Client: The target is a DUF1659 domain-containing protein from Eubacteriales: MAVVSTPVSSALSIKFKAGIDSKGKDIIKSKKFSNVKVTAAPDKLLEIGTALGSLLKNEFVSVERTDDSVLVNE
The starting antibody Fv is: VH: QVQLVQSGAEVKKPGASVKVSCKAFGYSFKTHRIHWVRQAPGQGLEWVGWILALFDKKNYAQKFQGRVTMTRDTSISTAYMELSRLRSDDTAVYYCARRNNYHTGLDIWGQGTMVTVSS VL: DIQMTQSPSSVSASVGDRVTIACRASESIGNDLNWYQQRPGKAPQLLIYAASRLHSGVPSRFSGSGSGTDFTLTINSLQPEDFATYYCQQQDPNSVTFGGGTKLEIK

Folding the sequences together gives this model.
């Protein structure tokens, strides 16, 4: 029996500067976009995430991907 | 080099339309807003609108709603601004400019396109 | 729409002078304010973003300050190439407003 990791979901998050706290440090927030295909190419996700960040008033910081997998016996 | 290159000067009669092009070089065209800003002779800067090529998303200044159309062709990294029903007070230099994603300033400007509307 | 008011509309100064240009927003815009320089016959160029941050390649004699509704551009030790028109600009996700401009002329 072999244990395999089976992808079940992916999400895209963009991070942006949402202001400055009382100590002068940047406040970083994120927006998460669920329902990303688990097979989506990283370069395509970066392109989409960067364009979504461009729609914000805020300064864009980064694009991040979160993948979830289930471990199963085969 | 990162740059924006615009189409040449245009002379139009009132009631006509004009379409100005703005070709991007040296950066990811699809992921940055392109803004259009005009300047009448001897006057200040006036924002016309922006387009984001990847999503074909646009926002126009209220003054230009119904007369301006912004489009793009991503295969040649080119943005377009079309202004219809021209009048003499549309005479201006029309600039395209790239919005920087990381600090939001308009950091790259085209050379400008003079549009003259005269009877 | 947010209105941006610049003052003065023009200023005469000599090389070496310190010049201050003001910009006021009709409502609070935090630090979402940019400054541009436009030399005669040229496209505008970004000088300062986020009210106080110098754009790459901009000389340190330029500085910006302010937040909320009141903003200032300062040029220390004016140089011949600084004779130009200066614009402030606010930006929100859906619109952009420029100030009326301040023309800096040689005395």

Consultant: Every structure here, and every verdict that a mutation strengthens, weakens or preserves binding, is computed rather than measured.

Client: Numbering each chain sequentially, with H: for heavy and L: for light, what does H:p.Phe55Leu do?

Consultant: H:Phe55, in CDR-H2, rests against Ala51, Leu52 and Leu55 of the target helix. The mutant ranks lower, so the starting design remains the template. No reliable pose emerges, but leucine may be too small to cover this nonpolar patch.

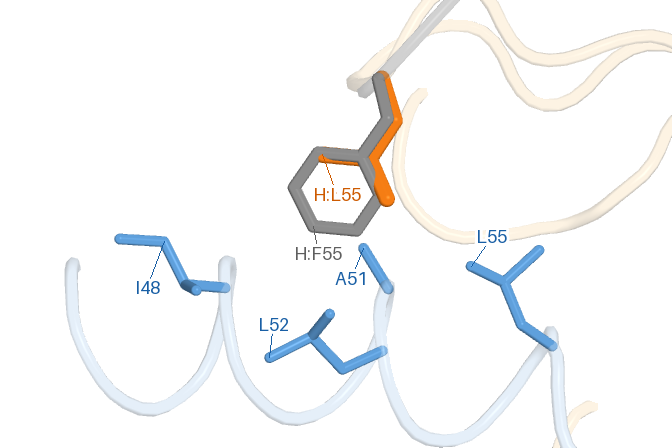
H:p.Phe55Leu beside target Ile48, Ala51, Leu52 and Leu55, with the old side chain gray, the new one orange and target residues blue. In every panel, a dashed line is a polar contact in that particular model; a bond that most other predictions lack is treated as absent in the text.

Client: What about H:p.His103Ile in CDR-H3?

Consultant: H:His103 only grazes target Glu59. The mutant ranks higher and becomes the template. Isoleucine is equally peripheral, but H:Arg99 gains a hydrogen bond to the target Lys57 backbone, while target Glu59 gains packing from H:Thr104 and a salt bridge with L:Arg53. The benefit is probably indirect, through how the loop settles.

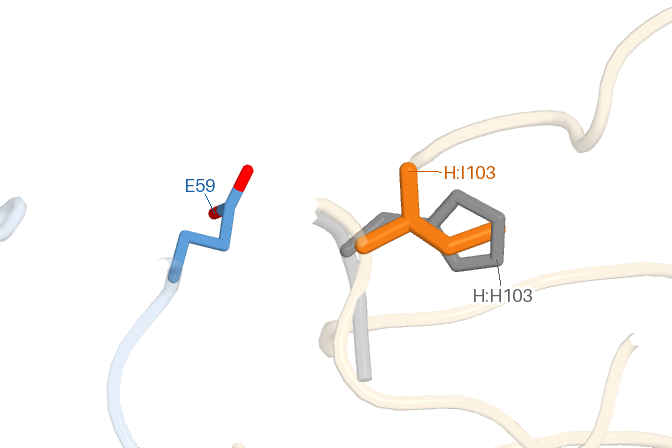
H:p.His103Ile near target Glu59.

Client: And H:p.Leu54Val?

Consultant: H:Leu54, in CDR-H2, lies against target Glu47, Ile48 and Ala51. The mutation is predicted to be damaging and is dropped. Valine reaches only Glu47, suggesting that leucine's length is needed to span this part of the helix.

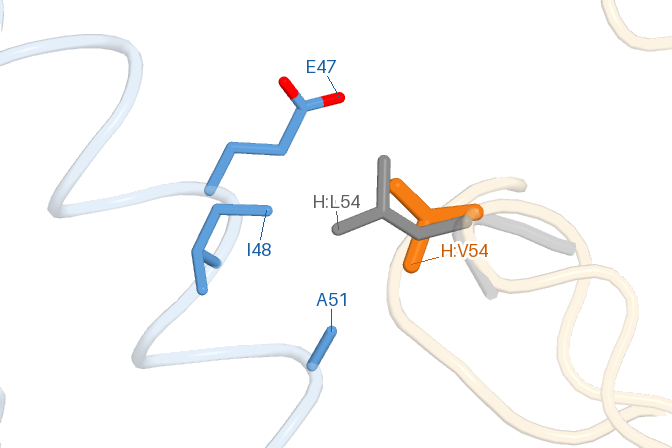
H:p.Leu54Val with target Glu47, Ile48 and Ala51.

Client: How does H:p.Phe55Pro fare?

Consultant: It replaces the ring that covers the helix around target Ala51 and Leu52. This mutant ranks far lower and is discarded. Its pose is uncertain, though proline plausibly both sacrifices aromatic packing and distorts the loop.

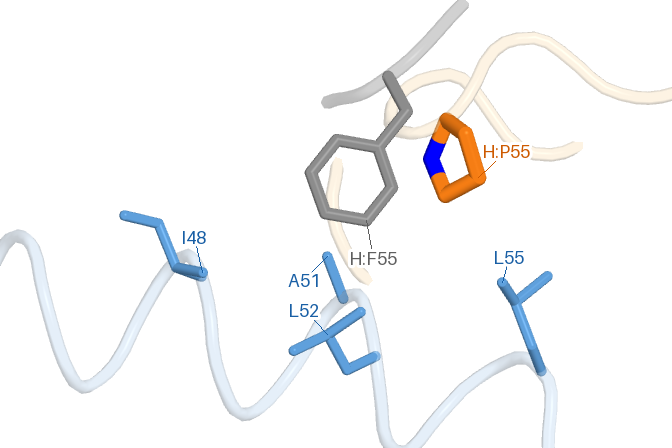
H:p.Phe55Pro with target Ile48, Ala51, Leu52 and Leu55.

Client: What happens with H:p.Lys57Met?

Consultant: H:Lys57, in CDR-H2, leans on target Leu55. The mutation is predicted to be tolerated, leaving the template unchanged. Methionine keeps that contact, so the charge seems dispensable. Elsewhere, H:Thr104 reaches target Asn58 and H:Phe55 loses target Leu55.

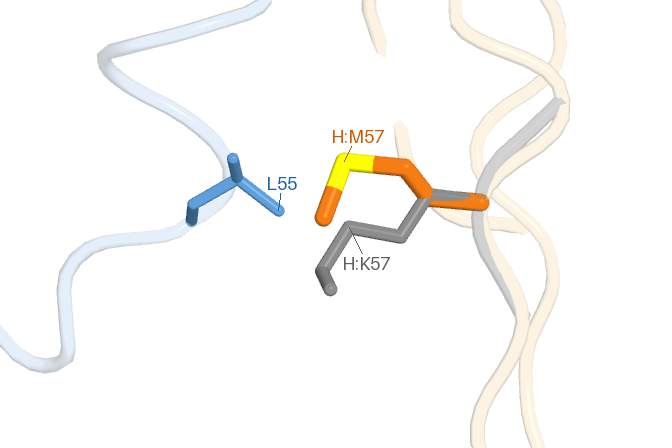
H:p.Lys57Met beside target Leu55.

Client: And H:p.Tyr102Ile?

Consultant: H:Tyr102, in CDR-H3, sits against Phe60 in the target loop. Isoleucine ranks lower, so tyrosine stays. The new side chain merely brushes target Glu59 and Phe60, probably lacking the broad face that a ring offers.

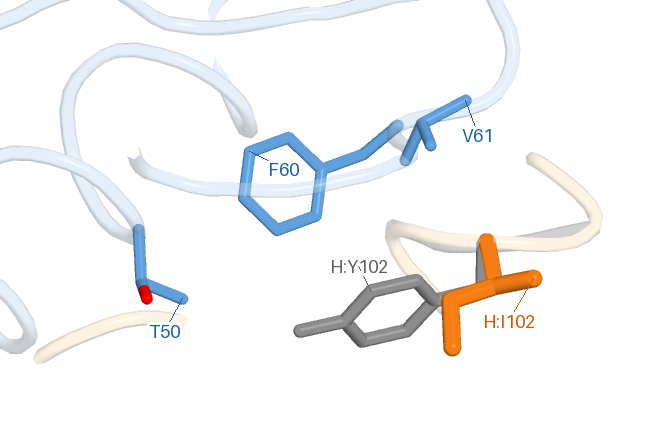
H:p.Tyr102Ile with target Thr50, Phe60 and Val61.

Client: What does H:p.Leu52Val do?

Consultant: H:Leu52, in CDR-H2, contacts target Ala51 and Leu55. The mutant ranks about level, and the template stands. Valine retains only Leu55, while H:Arg33 gains a hydrogen bond to the target Leu56 backbone, perhaps offsetting the lost packing.

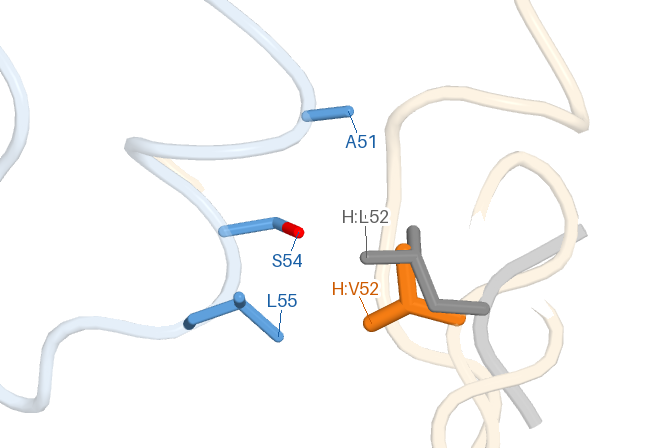
H:p.Leu52Val with target Ala51, Ser54 and Leu55.

Client: And L:p.His55Gln, on the light chain?

Consultant: L:His55, in CDR-L2, has no persistent contact with the target. The ranking is essentially unchanged, so histidine stays. Glutamine makes no lasting contact either, which probably explains the indifference.

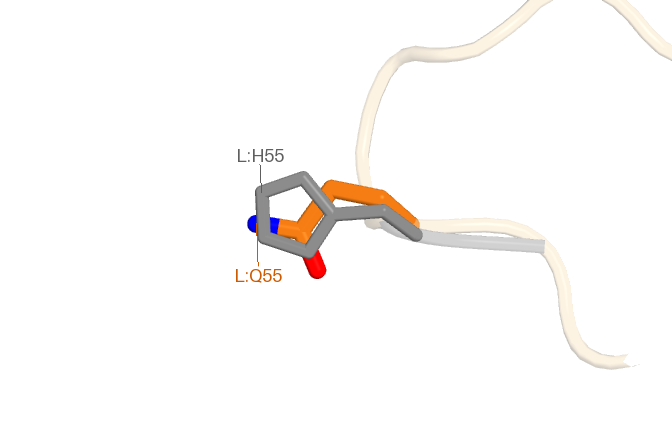
L:p.His55Gln, with no target residue near enough to draw.

Client: How about H:p.Thr31Val?

Consultant: H:Thr31, in CDR-H1, nestles against target Glu47, Thr50 and Ala51. The mutation is predicted to be advantageous and joins the template. Valine keeps those contacts, and its backbone hydrogen-bonds to target Ser54, which also gains packing from H:Leu52 and a hydrogen bond from H:Asn101. Exchanging a hydroxyl for a methyl preserves the branched shape and may suit the helix's methyl groups better.

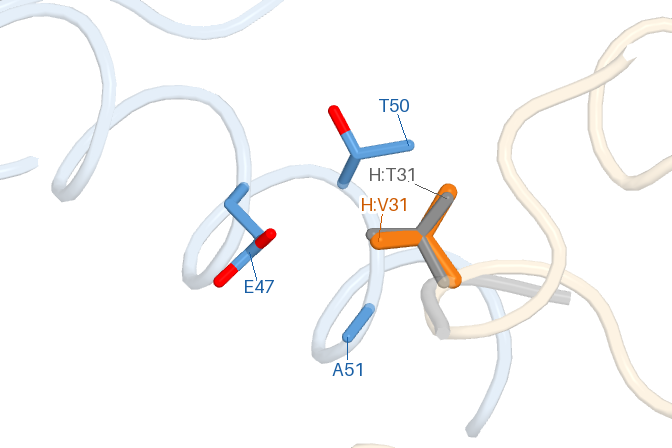
H:p.Thr31Val with target Glu47, Thr50 and Ala51.

Client: What about H:p.Asn101Ile together with H:p.Tyr102Phe?

Consultant: H:Asn101 hydrogen-bonds to target Ser54 and the Thr50 backbone, touches Ser54 and Phe60, and pairs backbone to backbone with Phe60. H:Tyr102 also touches that phenylalanine. The mutant ranks lower and is set aside. Packing and backbone pairing survive, but isoleucine cannot make asparagine's side-chain hydrogen bonds. That is the likely cost, although neither mutation is assessed alone.

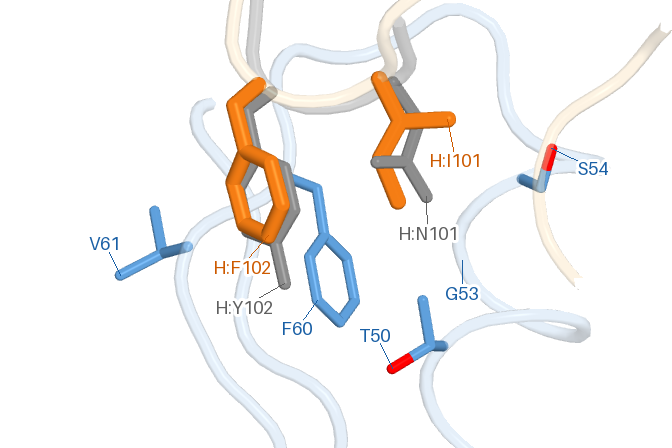
H:p.Asn101Ile and H:p.Tyr102Phe with target Thr50, Gly53, Ser54, Phe60 and Val61.

Client: And H:p.Ser28Asn with H:p.His32Gln, both in CDR-H1?

Consultant: H:Ser28 has no consistent partner, and H:His32 just skims target Ser54. Together the mutations rank higher, and both enter the template. H:Asn28 hydrogen-bonds to target Glu47, while H:Gln32 lightly touches target Thr50 and Ser54. Asparagine's longer reach may help, but the credit belongs to the pair.

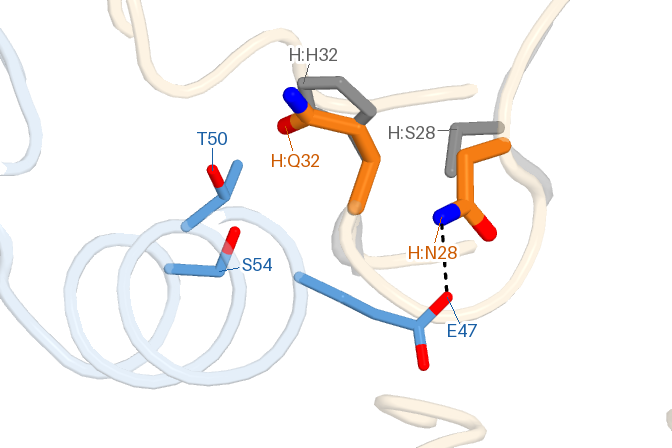
H:p.Ser28Asn and H:p.His32Gln with target Glu47, Thr50 and Ser54.

Client: What comes of H:p.Thr104Asn?

Consultant: H:Thr104, in CDR-H3, rests on target Glu59. Asparagine is predicted to be tolerated but is not adopted. It keeps that contact and hydrogen-bonds to the backbone of target Lys57 and Asn58. However, H:Arg99 loses its bonds to the target Leu56 and Lys57 backbone, and L:Arg53 its salt bridge with target Glu59, so gains and losses seem to cancel.

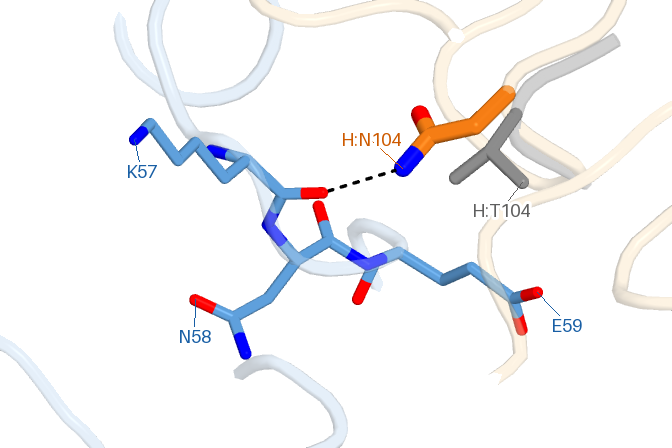
H:p.Thr104Asn with target Lys57, Asn58 and Glu59.

Client: And H:p.Thr104Tyr?

Consultant: This replaces the same threonine against target Glu59. It is predicted to be severely damaging, and the template is retained. Tyrosine still touches Glu59, and L:Pro93 gains contact with target Lys57. Gone are the hydrogen bonds from H:Val31 to target Ser54 and H:Arg99 to target Lys57, plus the L:Arg53 bridge to Glu59. The bulky ring may push the surrounding interface out of register.

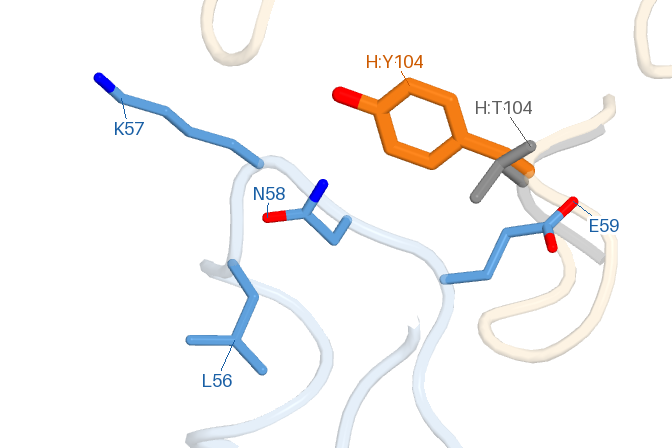
H:p.Thr104Tyr with target Leu56, Lys57, Asn58 and Glu59.

Client: How does H:p.Asn28Tyr with H:p.Asn101Ile compare?

Consultant: H:Asn28 hydrogen-bonds to target Glu47, while H:Asn101 bonds to target Thr50, Ser54 and Phe60 and lies against Gly53. The mutant ranks lower, so both asparagines remain. Tyrosine keeps a bond to Glu47 and adds packing, but isoleucine again forfeits the side-chain bonds. H:Arg33 and H:Arg99 gain contacts, and H:Leu54 loses target Ile48. Both mutants carrying H:Ile101 fall behind, which implicates it without isolating it.

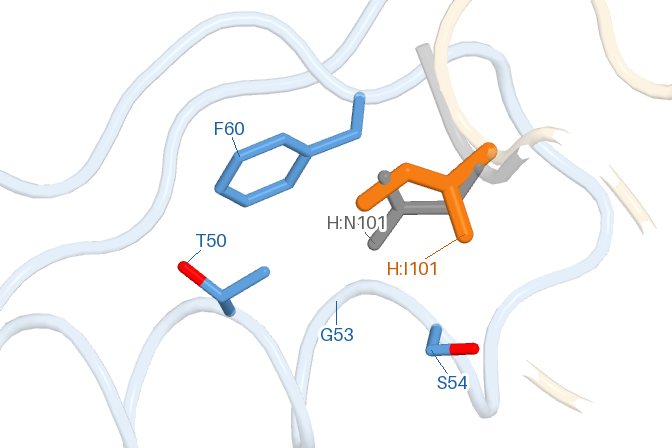
H:p.Asn101Ile with target Thr50, Gly53, Ser54 and Phe60.

Client: What about H:p.Arg33Leu?

Consultant: H:Arg33, in CDR-H1, hydrogen-bonds to the target Ser54 backbone. Leucine ranks higher and is carried into the template. It sits against Ser54, while H:Arg99 takes over the backbone bond and releases its bond to target Lys57. L:Asp32 gains packing on that lysine, though H:Leu52 and H:Phe55 lose some helix contact and H:Lys30 nears the like-charged target Lys44. A compact nonpolar residue may fit better here when another arginine can satisfy the backbone.

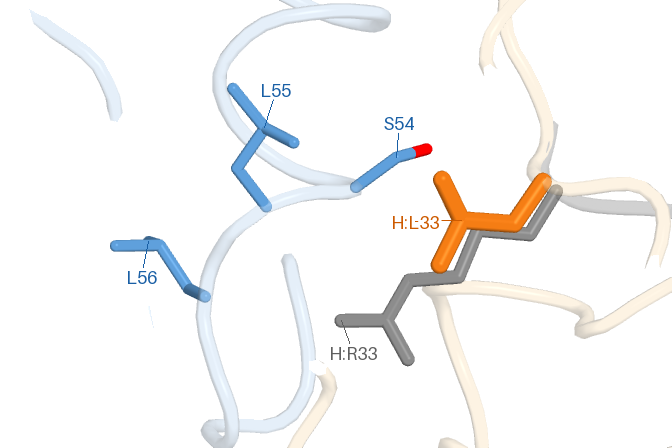
H:p.Arg33Leu with target Ser54, Leu55 and Leu56.

Client: And H:p.Thr104His?

Consultant: H:Thr104 still lies against target Glu59. Histidine is predicted to be damaging and is not kept. It contacts target Lys57, Asn58 and Glu59 and bonds to the Asn58 backbone. Yet L:Asp32 loses its packing and salt bridge with target Lys57, and H:Arg99 its bond to target Leu56. As with tyrosine, a ring here seems to displace its neighbors' interactions.

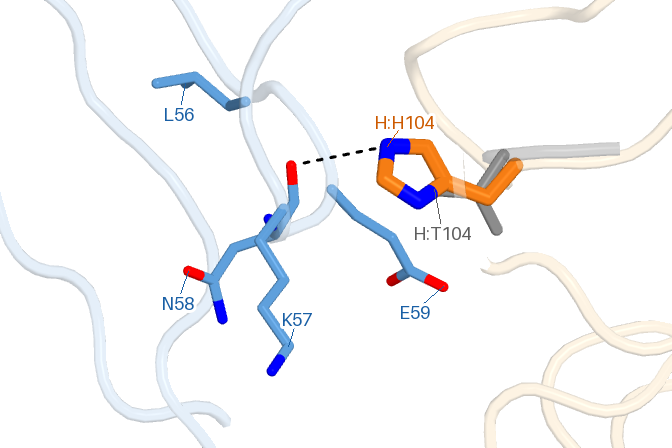
H:p.Thr104His with target Leu56, Lys57, Asn58 and Glu59.

Client: Which design ranks highest overall?

Consultant: The template carrying H:p.Ser28Asn, H:p.Thr31Val, H:p.His32Gln, H:p.Arg33Leu and H:p.His103Ile ranks far higher than the start, and its interface is confidently predicted. Its sequence is: VH: QVQLVQSGAEVKKPGASVKVSCKAFGYNFKVQLIHWVRQAPGQGLEWVGWILALFDKKNYAQKFQGRVTMTRDTSISTAYMELSRLRSDDTAVYYCARRNNYITGLDIWGQGTMVTVSS VL: DIQMTQSPSSVSASVGDRVTIACRASESIGNDLNWYQQRPGKAPQLLIYAASRLHSGVPSRFSGSGSGTDFTLTINSLQPEDFATYYCQQQDPNSVTFGGGTKLEIK

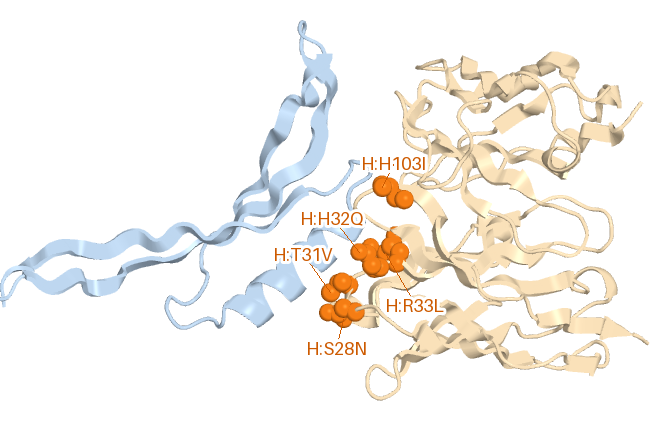
The whole final complex, with the target pale blue, the binder pale orange and side chains that differ from the start as orange spheres.

Client: So what does this target want from a binder?

Consultant: Along the target helix, the predictions favor nonpolar cover from H:Val31, H:Leu33, H:Leu54 and an aromatic H:Phe55, with H:Trp50 against target Leu55. Polar partners flank this patch, as H:Asn28 and H:Lys30 engage target Glu47 and H:Gln32 hydrogen-bonds to target Ser54.

Where the helix gives way to the loop, they favor a small hydrogen-bonding amide at H:Asn101, a ring at H:Tyr102 against target Phe60, and H:Arg99 bonding to exposed backbone, apparently with indirect support from H:Ile103. The light chain supplies complementary charges: L:Asp32 for target Lys57, and L:Arg53 for target Asp26 and Glu59.

The predictions leave some latitude at H:Leu52, H:Lys57 and L:His55. They disfavor shrinking H:Leu54, removing the rings of H:Phe55 or H:Tyr102, and probably making H:Asn101 nonpolar. They also disfavor a ring in place of H:Thr104, where extra local contact can come at the expense of the wider interface.